# Designing a minibinder against the DNA polymerase V autoproteolytic subunit

The target is the autoproteolytic subunit of bacterial translesion error-prone DNA polymerase V.

Target sequence: MGRMSSYGNPAQDHLEKTISLDSLLDIDAPHTYLVRAHGDSMTGAGIFDGDVLVVSRALTARHGDIVIAAINGDSFVKRFTSQSGQLVLCSENPRYPPRYILEGDELLIWGVVTDSIRRHGNHG

Starting binder: EPEKLSEAEKEAVMDDFYRRMKEVAALIDNSSSPERLAEFLKKYRELDRAEKEFRKKYGVKNKNL

The predicted pose of the binder on its target:
């Protein structure tokens, strides 16, 4: 009797009954884009090389948001912050300095990162 | 003719720029006055320009997105 109950479903108390990824992540929305992360600048926020980022182009960036930004033609994943009235794009990795948006910079906040997706395990 | 640097030498120079930029950024984290902010931004702008000039001269690409 006890052995049979442990063979049923060991994760039963932790199961979600139904998850719609389309509803959860807004994947079918016209403002939703998937972007693959590259590099190590956001590891402190749990975003690692190769992760898929769910990005909204309908949201306006606010302090604390993770954004896709284009600075002078190069694309970055950064944390959007304001410090003493100064816009600063921050990495979530202590190796890299904050990026102050300076006079002459061409800045575009392309979208707000709402979710990240990481595949575990490689099969090859 | 452009000066040659190894990839390790380029990385060391970039790490030095990052260290110096972080040191200057710490001054802003300790200041609330507009005068201190302006002083910090001037120093940071000088470092940012030097770093960008180095990247352009030696073909160092951003590790981005």
């Amino acid at each position: 009797m006890g052995r049979m109950s442990s063979y049923g479903n060991p994760a039963q108390d932790h199961l979600e009954k139904t998850i719609s990824l389309d509803s959860l992540l807004d994947i079918d929305a016209p403002h939703t884009y998937l972007v693959r992360a590259h590099g190590d600048s956001m590891t402190g926020a749990g975003i690692f090389d190769g992760d898929v980022l769910v990005v909204s182009r309908a949201l306006t960036a606010r302090h604390g948001d993770i954004v896709i930004a284009a600075i002078n033609g190069d694309s970055f994943v950064k944390r959007f912050t304001s410090q003493s009235g100064q816009l600063v794009l921050c990495s979530e990795n202590p190796r890299y300095p904050p990026r102050y948006i300076l006079e002459g910079d061409e800045l575009l906040i392309w979208g707000v990162v709402t979710d990240s997706i990481r595949r575990h395990g490689n099969h090859g | 003719e452009p000066e040659k640097l190894s990839e390790a030498e380029k990385e060391a120079v970039m790490d030095d720029f990052y260290r110096r930029m972080k040191e200057v950024a710490a001054l802003i984290d300790n200041s609330s006055s507009p005068e201190r902010l302006a002083e910090f931004l001037k120093k940071y702008r000088e470092l940012d320009r030097a770093e960008k000039e180095f990247r352009k001269k030696y073909g160092v690409k951003n590790k981005n997105l």

All structures and outcomes here are computed predictions, not laboratory measurements.

## The second helix

Problem: The binder's Lys43 has no steady contact with the target. What does Lys43 to Glu do?

Solution: Predicted affinity rises, and this mutant becomes the working design. Glu43 makes no steady contact either. Binder Lys63 no longer sits near the like charge of target Arg95, but no direct contact explains the gain.

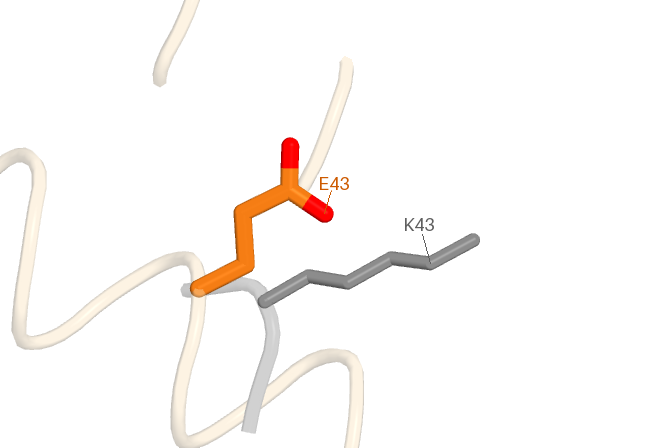
Lys43 to Glu, with the old side chain gray and the new one orange; target residues, blue in close-ups, are too distant to appear. Dashes in these pictures mark polar contacts in a single prediction; only those that persist from model to model count as bonds in the text.

Problem: Binder Asp48 forms a salt bridge with target Arg99. How does Asp48 to Thr fare?

Solution: It ranks worse and is dropped. Threonine only packs against Arg99. Losing the charge pair probably costs more, in this background, than a new bridge from binder Lys52 to target Asp74 returns.

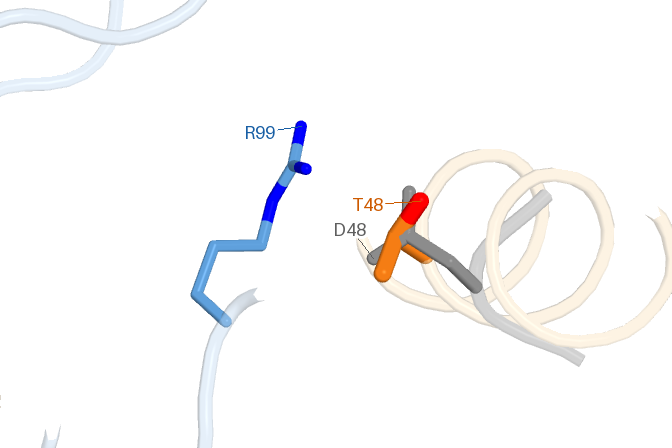
Asp48 to Thr beside target Arg99.

## The first helix and supporting positions

Problem: Binder Glu11 pairs with target Arg95, while binder Arg20 has no steady partner. Leu65, ending the binder's tail, bonds to the backbone of target His38 and rests against Ser75, Phe76 and Val77. What follows from Glu11 to Asp, Arg20 to Gln and Leu65 to Val?

Solution: Predicted affinity falls, so the working design stands. Asp11 loses the bridge, and Val65 keeps only His38 and Ser75. Shorter side chains may lack the reach, though their effects cannot be separated.

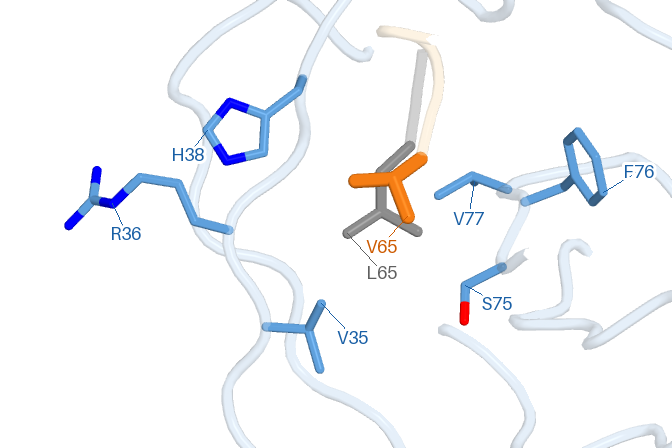
Leu65 to Val among target Val35, Arg36, His38, Ser75, Phe76 and Val77.

Problem: Binder Tyr18 lies across target Arg95, Tyr96 and Pro97. Binder Ile28, Asp29 and Leu41 meet target Tyr100, with Leu41 also touching target Leu102. What about Tyr18 to Ala, Ile28 to Thr, Asp29 to Asn and Leu41 to Lys?

Solution: The set is predicted to weaken binding greatly and is discarded. No reliable bound structure emerges. Stripping so much nonpolar surface is a plausible cause.

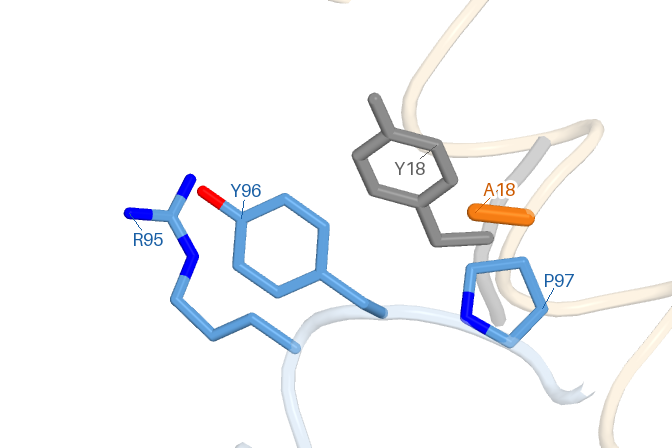
Tyr18 to Ala beside target Arg95, Tyr96 and Pro97.

Problem: Binder Lys22 hydrogen-bonds to the target backbone at Pro94 and Arg95 and, like binder Tyr18, covers target Arg95 through Pro97. Binder Asp48 pairs with target Arg99. How do Tyr18 to Leu, Lys22 to Ser and Asp48 to Glu perform?

Solution: Predicted affinity decreases, and none is kept. Glu48 preserves the bridge and Leu18 still meets Tyr96 and Pro97, but Ser22 only grazes the target loop. The missing backbone bonds may explain the decline.

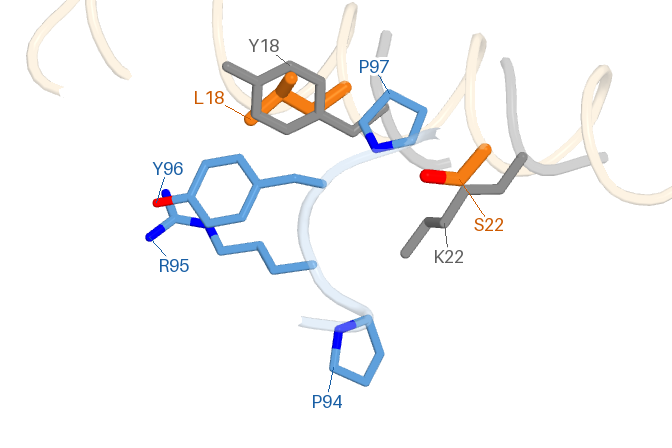
Lys22 to Ser and Tyr18 to Leu along target Pro94, Arg95, Tyr96 and Pro97.

## Around target Arg99 and Tyr100

Problem: Binder Lys52 sits near the like charge of target Arg99. What is the effect of Lys52 to Arg?

Solution: The substitution is expected to hurt and is set aside. Arginine leaves the repulsion in place. Binder Asn64 also trades backbone bonds with target Asp40 and Ser41 for bonding to Val77, but the cause of the loss is unclear.

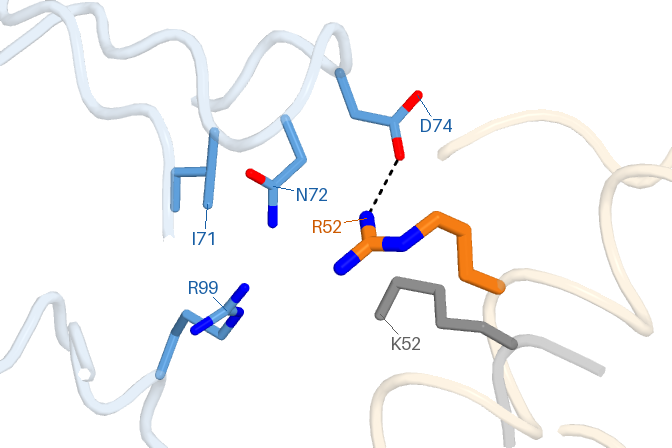
Lys52 to Arg near target Ile71, Asn72, Asp74 and Arg99.

Problem: Binder Tyr44 hydrogen-bonds to the backbone of target Pro98 and leans on Tyr100. What happens with Tyr44 to His?

Solution: Predicted affinity falls sharply, and tyrosine stays. The mutant cannot be placed with confidence. In these surroundings, the smaller ring may fail to replace tyrosine's contacts.

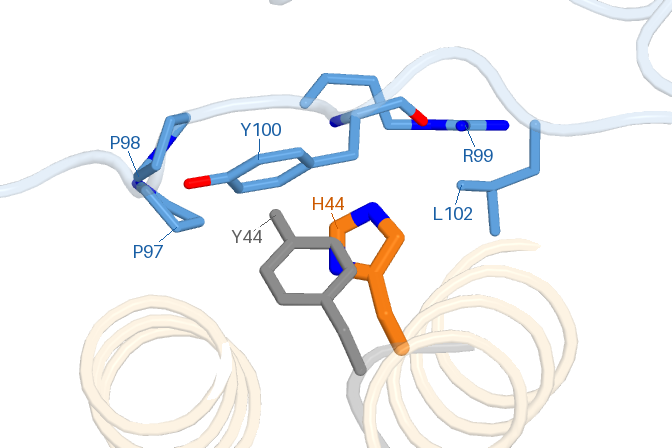
Tyr44 to His beside target Pro97, Pro98, Arg99, Tyr100 and Leu102.

## The tail together with the helices

Problem: Binder Glu11 pairs with target Arg95, and binder Ala25 touches target Pro98 and Tyr100. In the tail, Lys63 brushes target His38 and Gly39, while Asn64 hydrogen-bonds to target Asp40, Ser41 and Tyr96. What comes of Glu11 to Asp, Ala25 to Val, Lys63 to Ser and Asn64 to Tyr?

Solution: This mutant ranks far worse and is dropped. Its position on the target is uncertain, so crowding by valine or tyrosine and lost polar contacts are only possibilities.

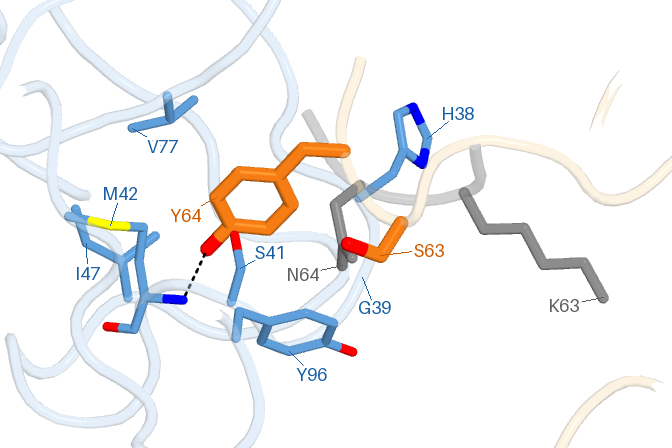
Asn64 to Tyr and Lys63 to Ser near target His38, Gly39, Ser41, Val77 and Tyr96.

Problem: Binder Tyr18 covers target Arg95 through Pro97, binder Tyr44 bonds to target Pro98, and binder Asn64 bonds to target Asp40, Ser41 and Tyr96. How do Tyr18 to Phe, Tyr44 to Phe and Asn64 to Glu fare?

Solution: Predicted affinity decreases steeply, leaving the working design unchanged. There is no dependable model of the complex. Both rings lose their hydroxyls, which may matter, but no substitution can be blamed alone.

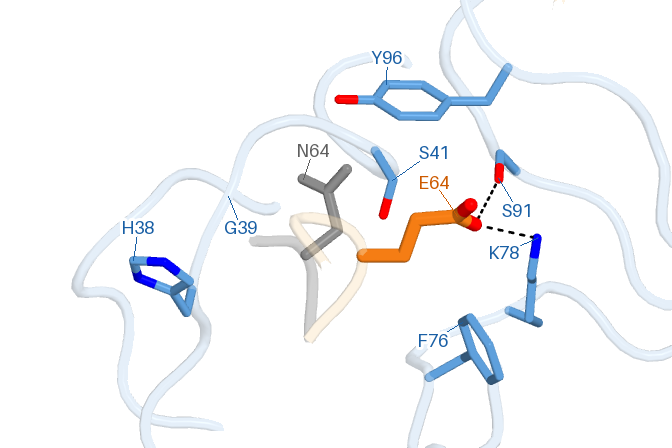
Asn64 to Glu near target His38, Ser41, Phe76, Lys78 and Tyr96.

Problem: Binder Leu41 touches target Tyr100 and Leu102. In the tail, Asn64 bonds to target Asp40, Ser41 and Tyr96, and Leu65 meets target His38 and Ser75 through Val77. What about Leu41 to Val, Asn64 to Asp and Leu65 to Ile?

Solution: Together they are predicted to weaken binding and are not kept. Val41 loses Tyr100. Asp64 bonds to target His38, Ser41 and Val77, while Ile65 touches only target Val35 and Ser75. Reduced packing may outweigh the new bonds.

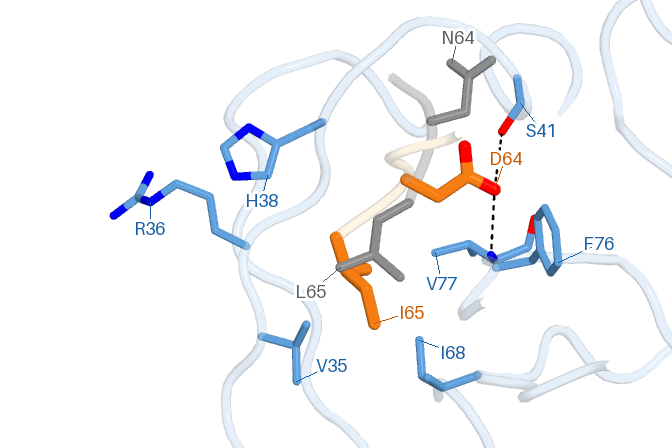
Asn64 to Asp and Leu65 to Ile among target Val35, His38, Ser41, Phe76 and Val77.

Problem: Binder Tyr44 contacts target Pro98 and Tyr100, binder Lys52 lies near target Arg99, and binder Asn64 bonds to target Asp40, Ser41 and Tyr96. What results from Tyr44 to His, Lys52 to Arg and Asn64 to Glu?

Solution: Predicted affinity rises greatly, giving a new working design. His44 packs against target Arg99 and Tyr100, and Arg52 against target Asn72 and Asp74. Glu64 forms salt bridges with target Lys78 and Arg99 and a backbone bond with Val77. Binder Arg45, Glu51 and Arg55 gain bridges to target Asp105, Arg99 and Asp74, respectively.

His44 and Arg52 each ranked worse alone, as did Glu64 in other company. The combination seems to allow an arrangement with better matched charges.

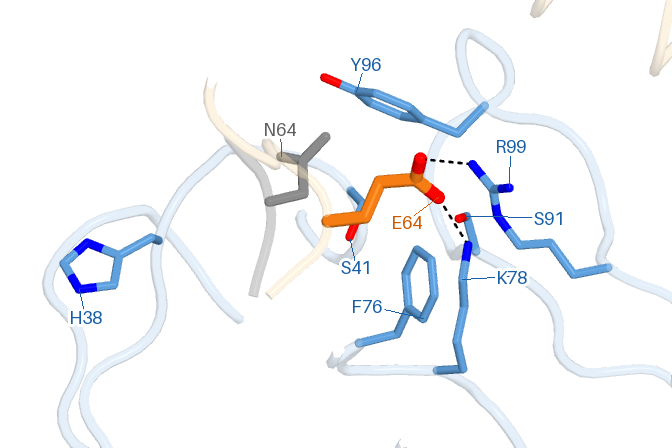
Asn64 to Glu among target Ser41, Phe76, Lys78, Tyr96 and Arg99.

Problem: Binder Asp15 pairs with target Arg95, and binder Arg52 touches target Asn72 and Asp74. In the tail, Asn62 bonds to the backbone of target Ser75, and Leu65 meets target His38, Ser75 and Phe76. What do Asp15 to Gln, Arg52 to Asn, Asn62 to Met and Leu65 to His do?

Solution: They are expected to hurt badly and are discarded. No trustworthy placement is found, perhaps because charge pairing and tail packing are disturbed at once.

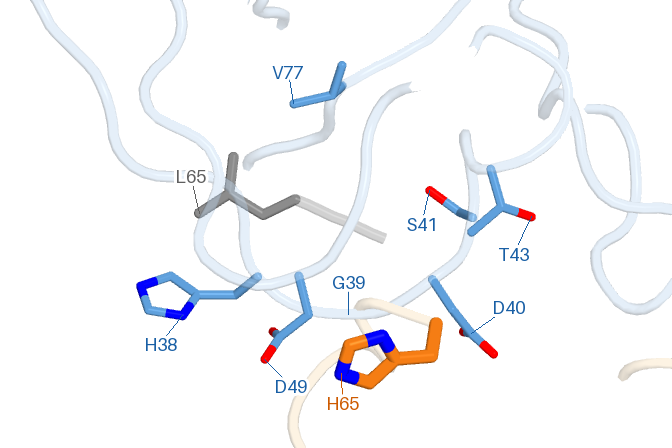
Leu65 to His, overlaid on the earlier design's pose, near target His38, Gly39, Asp40, Ser41 and Val77.

## The target's proline-rich loop and nearby strands

Problem: Binder Met21 rests on target Pro97. How does Met21 to Glu fare?

Solution: It ranks far worse, so methionine remains. The bound arrangement becomes uncertain. A carboxylate is probably costly to bury against proline's nonpolar ring.

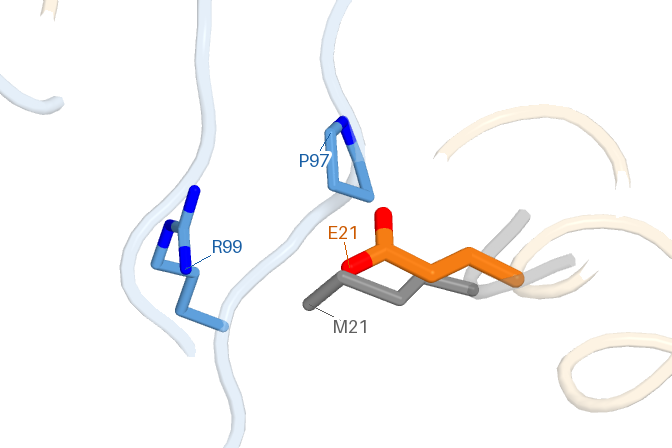
Met21 to Glu, overlaid on the earlier design's pose, beside target Pro97 and Arg99.

Problem: Binder Asp15 pairs with target Arg95, binder Asp29 grazes target Gln83 and Tyr100, and binder Leu41 touches target Tyr100 and Leu102. What follows from Asp15 to Leu, Asp29 to Ser and Leu41 to Lys?

Solution: Predicted affinity falls a long way, and the set is dropped. Leu15 has no steady partner, Ser29 only brushes Tyr100, and Lys41 keeps just Leu102. Binder Lys22 also releases target Arg95, suggesting that a loosened hold on this arginine contributes.

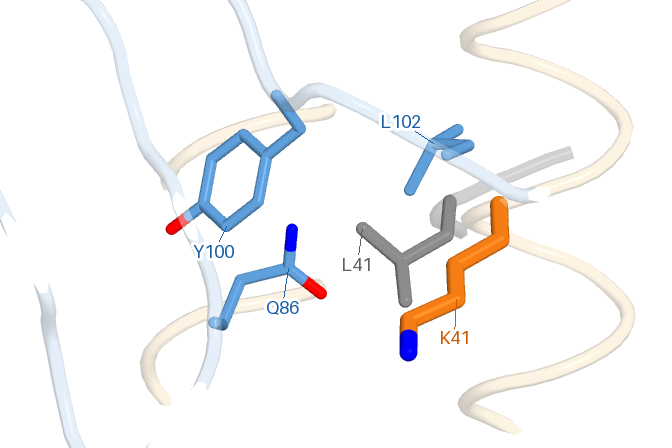
Leu41 to Lys beside target Gln86, Tyr100 and Leu102.

Problem: Binder Lys22 bonds to the backbone of target Pro94 and Arg95 and lies along Arg95 through Pro97. What does Lys22 to Glu do?

Solution: The substitution is predicted to weaken binding, and lysine stays. Glu22 touches only Pro97, and binder Glu11 loses its bridge to target Arg95. Glutamate's side chain cannot donate hydrogen bonds to backbone carbonyls, a likely reason.

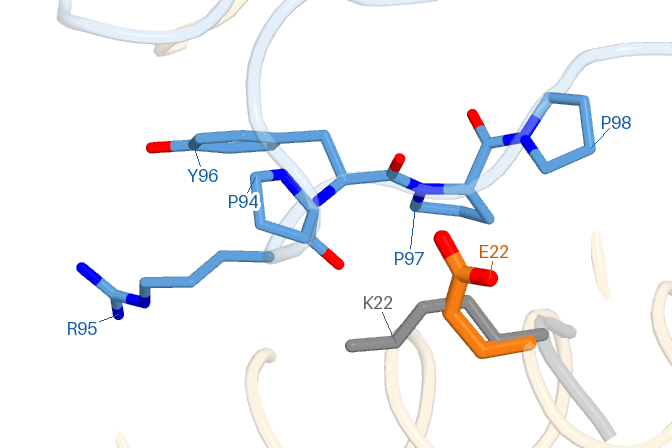
Lys22 to Glu along target Pro94, Arg95, Tyr96, Pro97 and Pro98.

Problem: Binder Phe40 has no steady contact, binder Leu41 touches target Tyr100 and Leu102, and binder Asp48 pairs with target Arg99. Binder Lys63 contacts target Asp40 and Tyr96, close to positive Arg95. What comes of Phe40 to Tyr, Leu41 to Lys, Asp48 to Thr and Lys63 to Asp?

Solution: Predicted affinity increases, and all are carried forward. Tyr40 makes no steady contact, Lys41 hydrogen-bonds to target Gln86 while retaining Leu102, and Thr48 packs against target Arg99. Asp63 bridges to target Lys78 and touches Phe76 and Tyr96, while binder Arg52 gains a bridge to target Asp74. These pairings may offset the bridge lost at position 48, though no substitution earns sole credit.

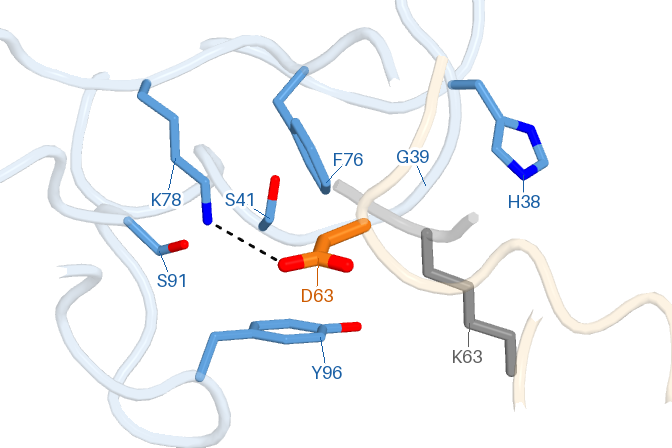
Lys63 to Asp among target His38, Ser41, Phe76, Lys78 and Tyr96.

## The whole interface

That last mutant is the best overall, ranking far better than the starting binder, with a confidently predicted interface.

Final binder: EPEKLSEAEKEAVMDDFYRRMKEVAALIDNSSSPERLAEYKKEHRELTRAEREFRKKYGVKNDEL

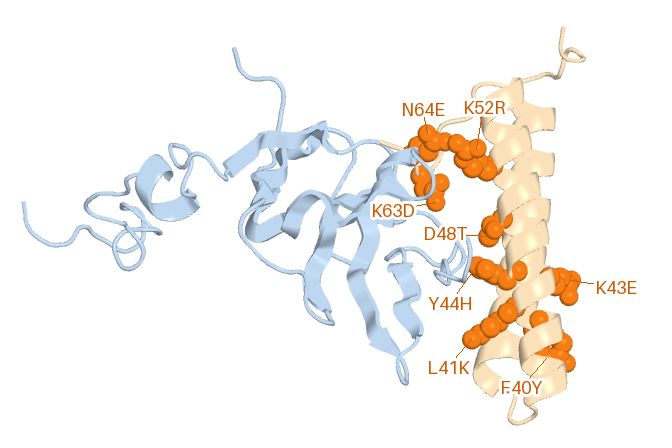
The final complex, with the target pale blue, the binder pale orange and side chains that differ from the start as orange spheres.

On the binder's first helix, the predictions favor acidic Glu11 and Asp15 facing target Arg95, and a long hydrogen-bond donor, Lys22, reaching the neighboring backbone. Binder Tyr18, Met21, Ala25 and Ile28 supply nonpolar surface along the target loop from Arg95 to Tyr100.

On the second helix, they favor positive Arg52, Arg55 and Lys56 around target Asp74, with binder Lys41, His44, Arg45 and Thr48 covering target Arg99, Tyr100 and Leu102. In the tail, they favor an acid within reach of target Lys78, supplied first by Glu64 and finally by Asp63, and leucine at position 65 against the target's Ser75 to Val77 strand.

The predictions argue against glutamate at binder positions 21 and 22, and against combinations that shrink the packing residues or give up the bridges to target Arg95. Binder Lys41, His44, Thr48, Arg52 and Glu64 are favored only in particular company, so they should not be copied as independent improvements.